The target is a bacterial toxin 44 domain-containing protein from Gammaproteobacteria, possibly a single domain of it, and the binder is a nanobody.

Target sequence: MAVPLMPPGVSTLENMAISQSKRIHLKPGSAFAYSWFESQVRAAGPWSYKKQRRQYEAFGNFNYGATGTVLGIPENVLLRAAGVAQTIARTTRPDFGSWWGGEPFGDDPRDQYWIRRGIEYAISQGH

Starting nanobody: EVQLVESGGGVVQPGGSLRLSCAASGFTLSTNLLYWYRQAAGIERELIAAIFANGFTSRVDSVKGRFTISRDNSENTMYLQMNSLRAEDTGLYYCARKEIDLRNDRYPPGPSSWGQGTLVTVSS

Folding the sequences together gives this model.
Amino acid sequence: MAVPLMPPGVSTLENMAISQSKRIHLKPGSAFAYSWFESQVRAAGPWSYKKQRRQYEAFGNFNYGATGTVLGIPENVLLRAAGVAQTIARTTRPDFGSWWGGEPFGDDPRDQYWIRRGIEYAISQGH
Amino acid sequence: EVQLVESGGGVVQPGGSLRLSCAASGFTLSTNLLYWYRQAAGIERELIAAIFANGFTSRVDSVKGRFTISRDNSENTMYLQMNSLRAEDTGLYYCARKEIDLRNDRYPPGPSSWGQGTLVTVSS
């Protein structure tokens, strides 16, 4: 499975390994696990690659899906949470739907695509 | 002092096999993230395989099905079994580790420590 263009020195496998290390000590689905994960992927967080360069937008979504899956976050939670973030940033559009409804849950369909690819990548690695 | 010492590199024909070893000292393998990287001439080092904290392993697609990463915690040694070798596998192979302090929220990208590398040459 092809990984999107990554920033220099960055690796999805490393970020997945970091997520796995945290999973050992955080119950999957706990408030602590979600809070830590949110702090990594939010704007100004270390895994907010879209803010670094627009050319890494696909990788940012891919990494979000892959690392979240390794941490034990279910697919539907990852996809809907992206819609919540889009809604909070006031960048959602009527044709994106709503985070509580059907696809694309209030998120840009292009972002949803790359999130799904990241989820699949983690599963293909045995996570 | 943390040390990583690779061994087992050499010259091998295409289709052949090699087993690389990484002897570690100054840290415990089971408490670190463990990596194999490779570097072909004129190219940046490439992460090719990792052992996760739970013991799960991952590999890049170019080596999937051919390379297996493993560790022996009693010998404090990590291994890379390389099968079905191809000319494009030629390069310097490095073991590396990343220390994870679970109290930290953020980690700099890349390994904390590197070995010196062992050369693998695949040629007829």

The site centres on a helical stretch of the target from L13 to H25, which includes the acidic E14 and the basic K22. Around it lie W36, Q40, P46 and the C-terminal residues Y121 to H127. Numbering runs sequentially along each chain and follows no antibody scheme.

All structures and shifts in binding here are computed, and none is measured. Each mutant is compared with the working design, the best so far, which at first is the starting nanobody.

## Mutant 1: P109Y

What happens when P109Y puts a tyrosine into CDR3?

Result: Predicted affinity is lower, and P109 stays. The proline only grazes target G9 and E14, yet with tyrosine the complex cannot be modelled reliably. Its rigid ring may matter more for shaping the loop than for touching the target.

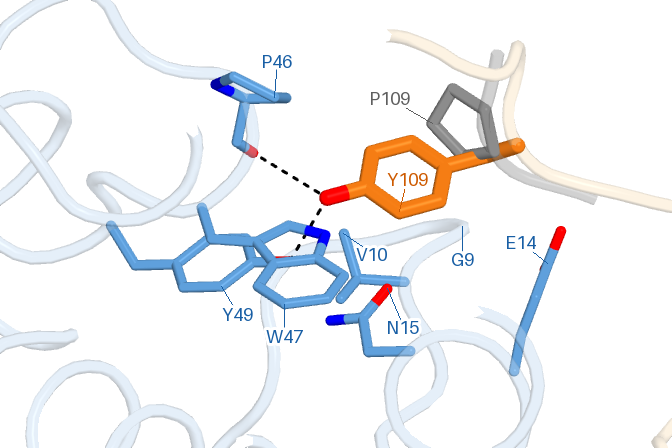
P109Y is shown with target residues including G9, E14 and P46, with the old side chain gray, the new one orange and the target's residues blue. The close-ups each come from a single predicted structure, whose polar contacts are dashed; the description keeps to bonds found in a majority of the models.

## Mutant 2: F56M

How does F56M, a flexible side chain in place of a CDR2 ring, fare?

Result: The mutant has higher predicted affinity and becomes the working design. Both side chains rest against target G126 and H127. Elsewhere, binder Y107 gains a hydrogen bond to target K22, while binder Y35 loses one to target E14. This exchange does not clearly explain the gain.

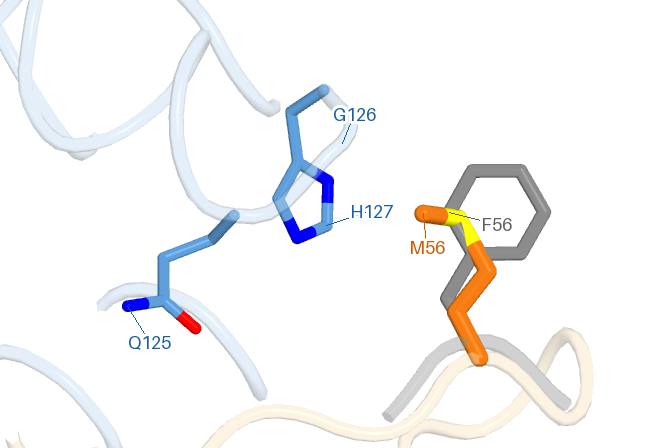
F56M is shown beside target Q125, G126 and H127.

## Mutant 3: Y35D

What does Y35D do in CDR1?

Result: Predicted affinity is far lower, so Y35 is kept. The tyrosine makes only light contact with target E14 and A17 at this stage, and the mutant has no dependable binding pose. Aspartate would put a negative charge near E14, making repulsion a plausible cause.

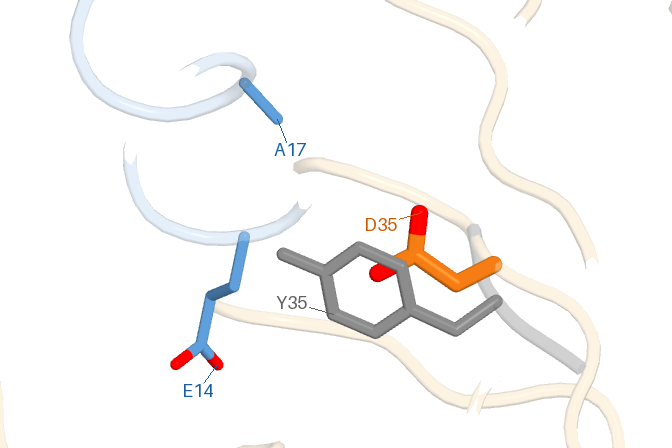
Y35D is shown with target E14 and A17.

## Mutant 4: P108S

How does the design respond to P108S in CDR3?

Result: Serine gives lower predicted affinity and is not carried forward. Either residue merely brushes target E14, but hydrogen bonds disappear between the binder's D105 backbone and target W36, and between binder Y107 and target K22. The proline probably holds these neighbours in position.

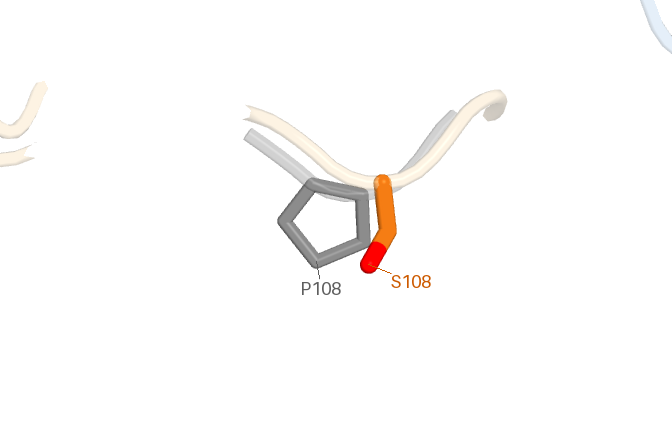
P108S is shown with no target residue near enough to draw.

## Mutant 5: G110D

What follows when G110D adds an acidic side chain to CDR3?

Result: Predicted affinity is much lower, and G110 remains. The glycine backbone forms a hydrogen bond with target E14, whereas the mutant yields no trustworthy complex. A side chain here may crowd or reshape the loop, and a negative one could also repel E14.

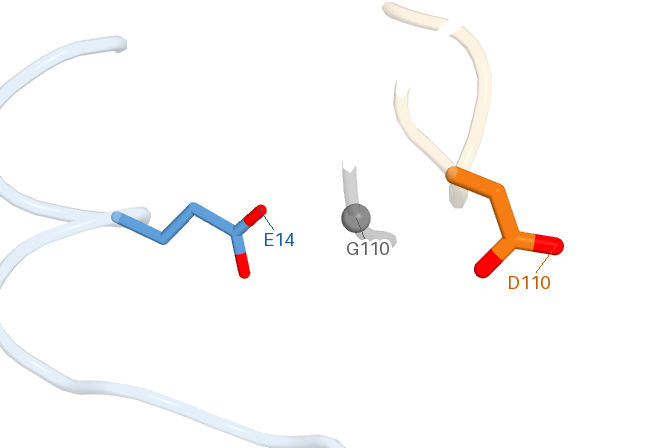
G110D is shown next to target E14.

## Mutant 6: I100W

What is the effect of enlarging a CDR3 side chain with I100W?

Result: The change leaves predicted affinity far lower, so I100 stays. Isoleucine lies against target S21, and with tryptophan the nanobody cannot be placed with confidence. The double ring is probably too large for the space beside the helix.

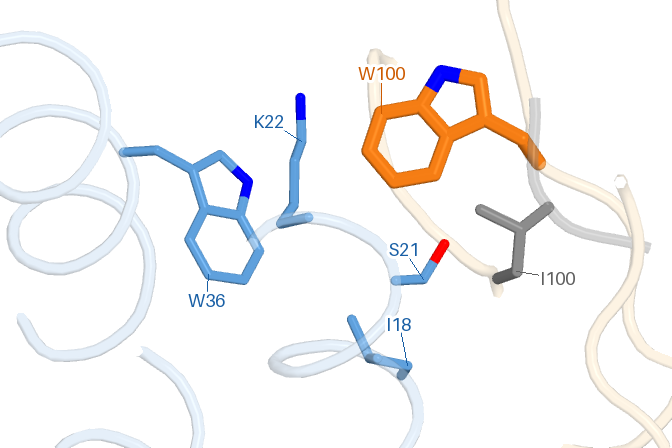
I100W is shown among target I18, S21, K22 and W36.

## Mutant 7: K98F

How does K98F, near the start of CDR3, compare?

Result: With phenylalanine, predicted affinity is far lower, and K98 is retained. Lysine forms a salt bridge with target E14 and touches I18, while the mutant's pose is uncertain. An uncharged ring cannot make that bridge and likely leaves E14 without a balancing charge.

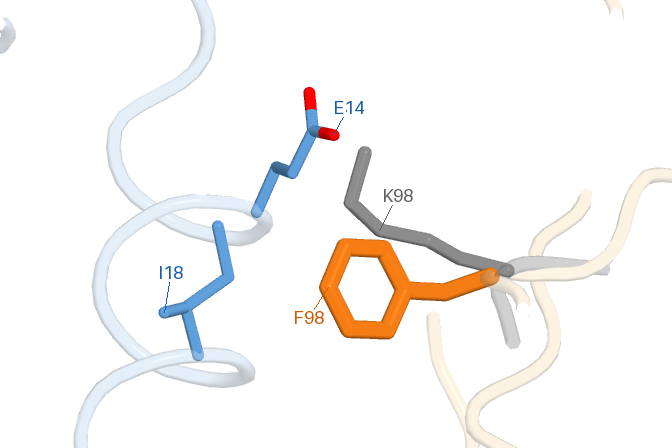
K98F is laid onto the earlier design's pose, with target E14 and I18.

## Mutant 8: A53L

What happens when A53L lengthens a nonpolar side chain in CDR2?

Result: Predicted affinity is higher, and A53L joins F56M in the working design. Alanine contacts target S21, and leucine reaches I24 as well, which may bury more nonpolar surface. Binder S58 and R59 also gain hydrogen bonds to the target's C-terminal region, so part of the benefit could be indirect.

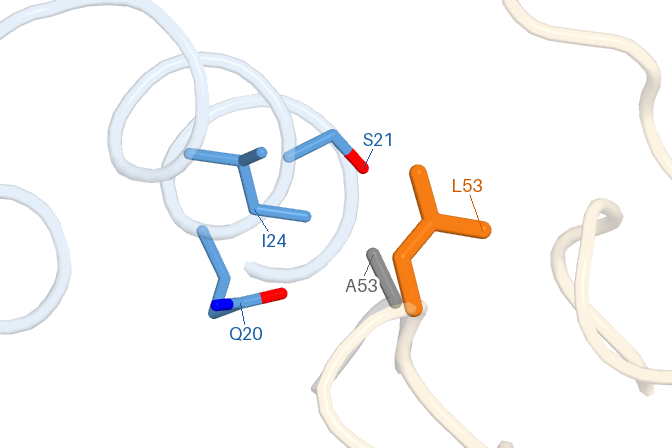
A53L is shown with target Q20, S21 and I24.

## Mutant 9: F52A

What comes of removing a CDR2 ring with F52A?

Result: This mutant has higher predicted affinity and is the new working design. Phenylalanine touches target M16, A17, Q20 and H127, of which alanine keeps A17 and Q20. Some other packing goes too, including binder L53 against target I24. However, the L53 backbone gains a hydrogen bond to target S21, and binder N54 now bonds to the backbone and side chain of target Q20. The smaller residue seems to let CDR2 settle against the helix.

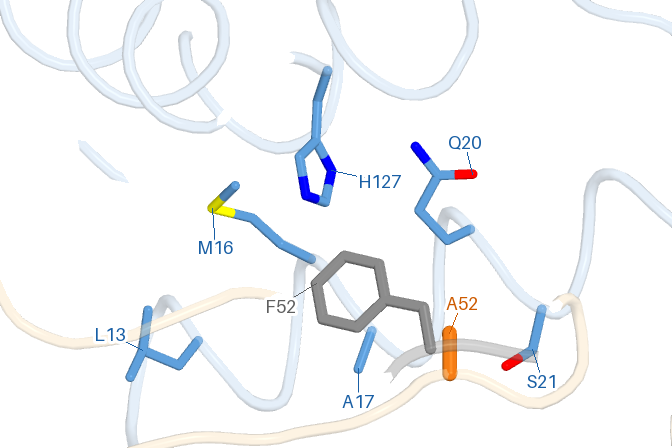
F52A is shown with target residues including M16, A17, Q20 and H127.

## Mutant 10: L33D

How does L33D, which brings a charge into CDR1, turn out?

Result: Predicted affinity is about the same, and L33 stays. Aspartate keeps leucine's contact with target A17 and adds hydrogen bonds to S21 and the I18 backbone. Among other shifts, binder Y35 loses the bond to target E14 that it has by now regained. That loss and the cost of taking a charge out of water may cancel the gains.

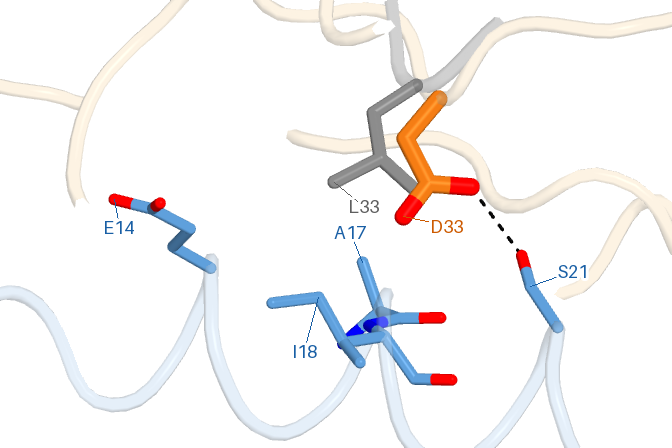
L33D is shown with target E14, A17, I18 and S21.

## Mutant 11: G110L

What does a nonpolar change, G110L, do in CDR3?

Result: Leucine makes predicted affinity far lower, so glycine is kept. The backbone hydrogen bond to target E14 vanishes, and leucine finds no lasting contact. Despite some new contacts elsewhere, binder T57, N104 and D105 also lose backbone bonds to the target. Since both aspartate and leucine do poorly, the position probably needs glycine's small size or flexibility.

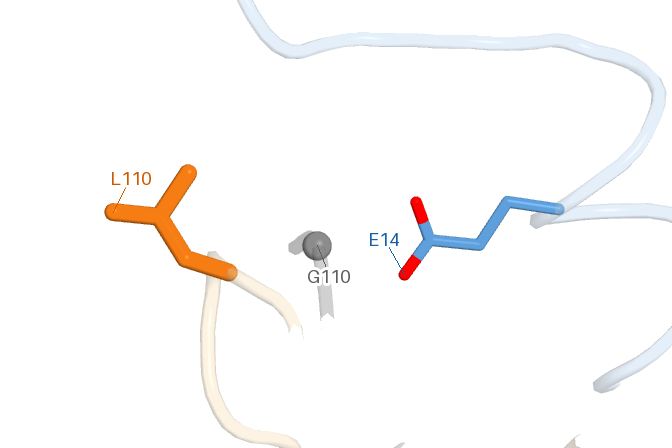
G110L is shown beside target E14.

## Mutant 12: M56F

What happens when M56F returns phenylalanine to this CDR2 position?

Result: Predicted affinity is essentially unchanged, and M56 remains. The ring keeps methionine's contacts with target Q20 and H127 and adds G126, but binder T57 and R59 lose hydrogen bonds to target H127 and Q125, respectively. Methionine's earlier advantage may depend on binder positions 52 and 53, which have since changed.

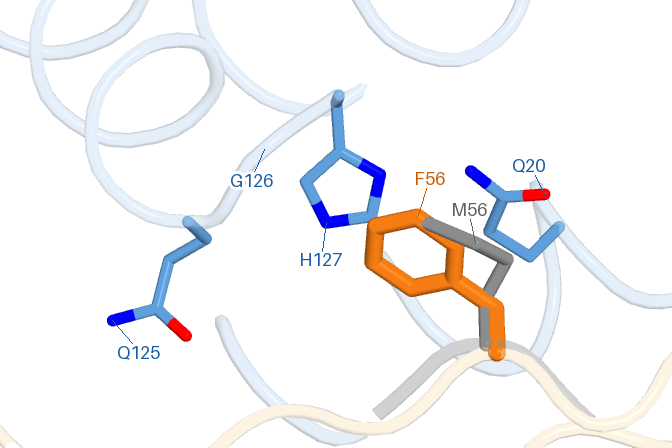
M56F is shown with target Q20, Q125, G126 and H127.

## Mutant 13: N54P

How does N54P in CDR2 affect the design?

Result: Predicted affinity is lower with proline, so N54 stays. Proline sits against target Q20, S21 and I24 but lacks asparagine's hydrogen bonds to Q20, and binder T57 and R59 lose bonds as well. Packing alone apparently does not replace the amide's polar contacts.

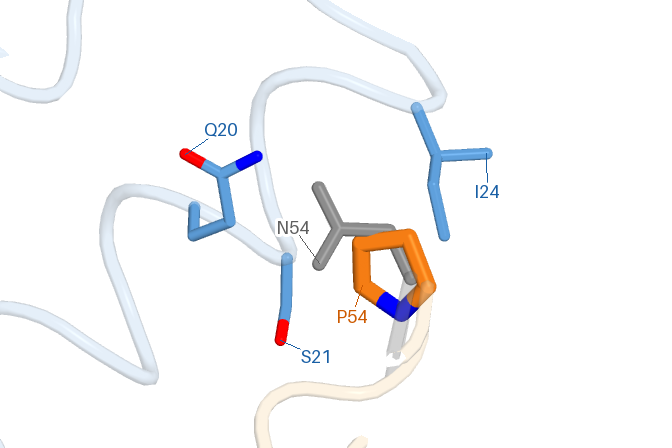
N54P is shown with target Q20, S21 and I24.

## Mutant 14: K98Y

What does K98Y, a ring bearing a hydroxyl, do in CDR3?

Result: The mutant's predicted affinity is much lower, and it is set aside. Lysine's salt bridge to target E14 is no longer possible, and no reliable pose emerges. As with phenylalanine, lost charge and added bulk are the likely causes.

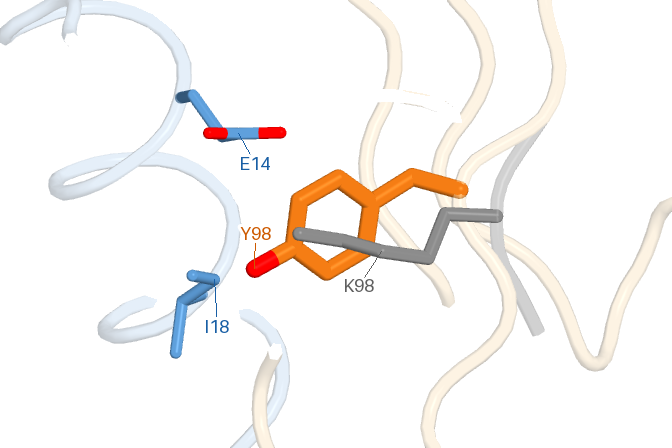
K98Y is laid onto the earlier design's pose, with target E14 and I18.

## Mutant 15: K98R

How does K98R, exchanging one positive CDR3 residue for another, fare?

Result: Predicted affinity is lower, and lysine stays. Arginine costs less than the aromatic residues do, but it holds neither the salt bridge to target E14 nor any other stable target contact. Lysine's length and shape therefore seem to matter along with its charge.

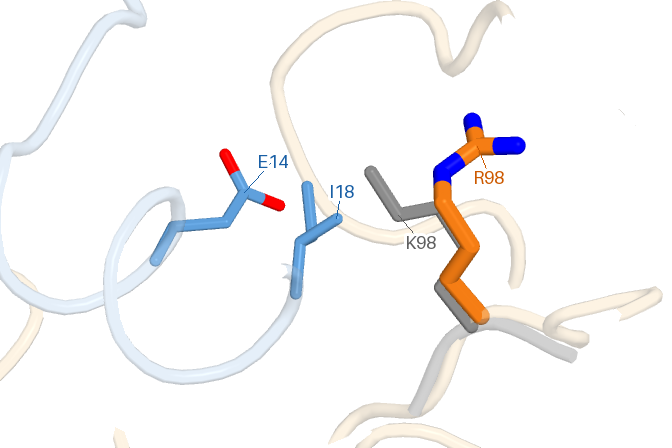
K98R is shown with target E14 and I18.

## Mutant 16: L102Y

What follows from L102Y in the middle of CDR3?

Result: Tyrosine brings lower predicted affinity, so L102 is kept. Leucine nestles among target S21, K22, I24 and H25, and its backbone bonds to K22. Tyrosine retains only the H25 contact, suggesting that a long, flat ring fits this patch poorly.

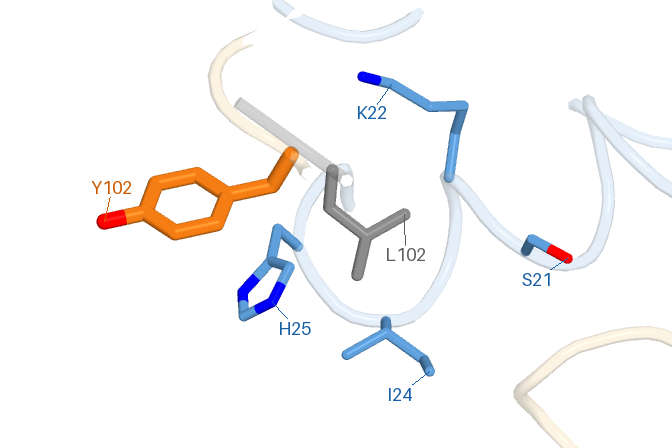
L102Y is shown with target S21, K22, I24 and H25.

## Mutant 17: D105I

What happens when D105I replaces a CDR3 acid with a nonpolar residue?

Result: Predicted affinity is about level, and D105 remains. Both residues form hydrogen bonds to target W36 and Q40 through their backbone, which probably explains why such different side chains serve equally well.

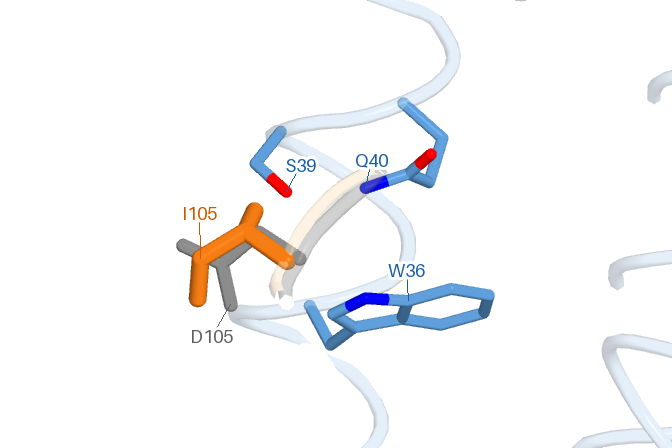
D105I is shown with target W36, S39 and Q40.

## Mutant 18: L102N

How does L102N, a polar residue of similar size, compare in CDR3?

Result: Predicted affinity is lower, and leucine stays. Like tyrosine, asparagine touches only target H25, giving up S21, K22 and I24. A new backbone bond from binder D101 to target K22 does not appear to compensate. Both mutants point to a need for leucine's branched, nonpolar shape.

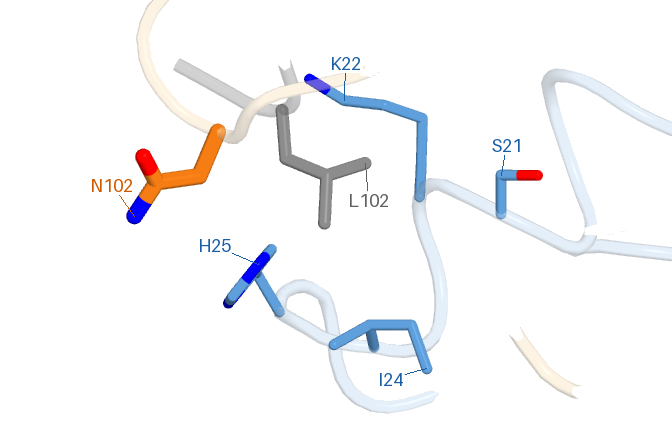
L102N is shown with target S21, K22, I24 and H25.

## The final design

The best design overall carries F56M, A53L and F52A. Its predicted affinity is far higher than the starting nanobody's, and its interface is modelled with confidence.

Final sequence: EVQLVESGGGVVQPGGSLRLSCAASGFTLSTNLLYWYRQAAGIERELIAAIALNGMTSRVDSVKGRFTISRDNSENTMYLQMNSLRAEDTGLYYCARKEIDLRNDRYPPGPSSWGQGTLVTVSS

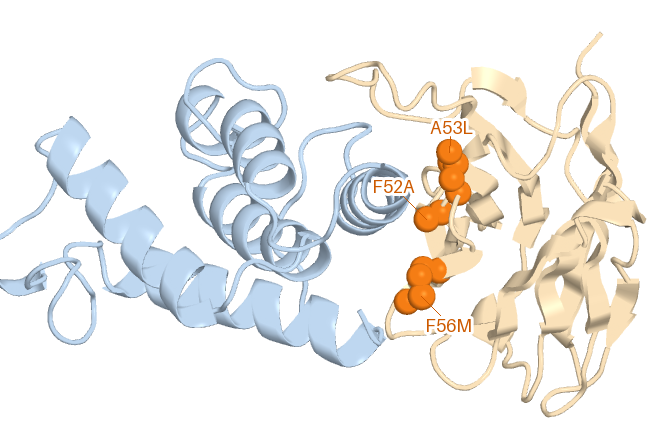
The whole final complex shows the target in pale blue, the binder in pale orange and the side chains that differ from the start as orange spheres.

## What this target wants from a binder

Around target E14, the predictions favor lysine at binder position 98 for the salt bridge, with tyrosine at 35 and glycine at 110 for hydrogen bonds. Elsewhere in CDR3 they favor leucine at 102 against the helix, isoleucine over tryptophan at 100, and prolines at 108 and 109, probably for loop shape.

In CDR2, they favor a small residue at 52, leucine at 53 and asparagine at 54 to bond with target Q20. In that setting, methionine and phenylalanine do about equally well at 56. Positions 33 and 105 also tolerate the changes tried.

The changes to avoid, by these predictions, are an acid near target E14 at binder position 35 or 110, bulk at 100 or 110, and replacement of K98, even by arginine.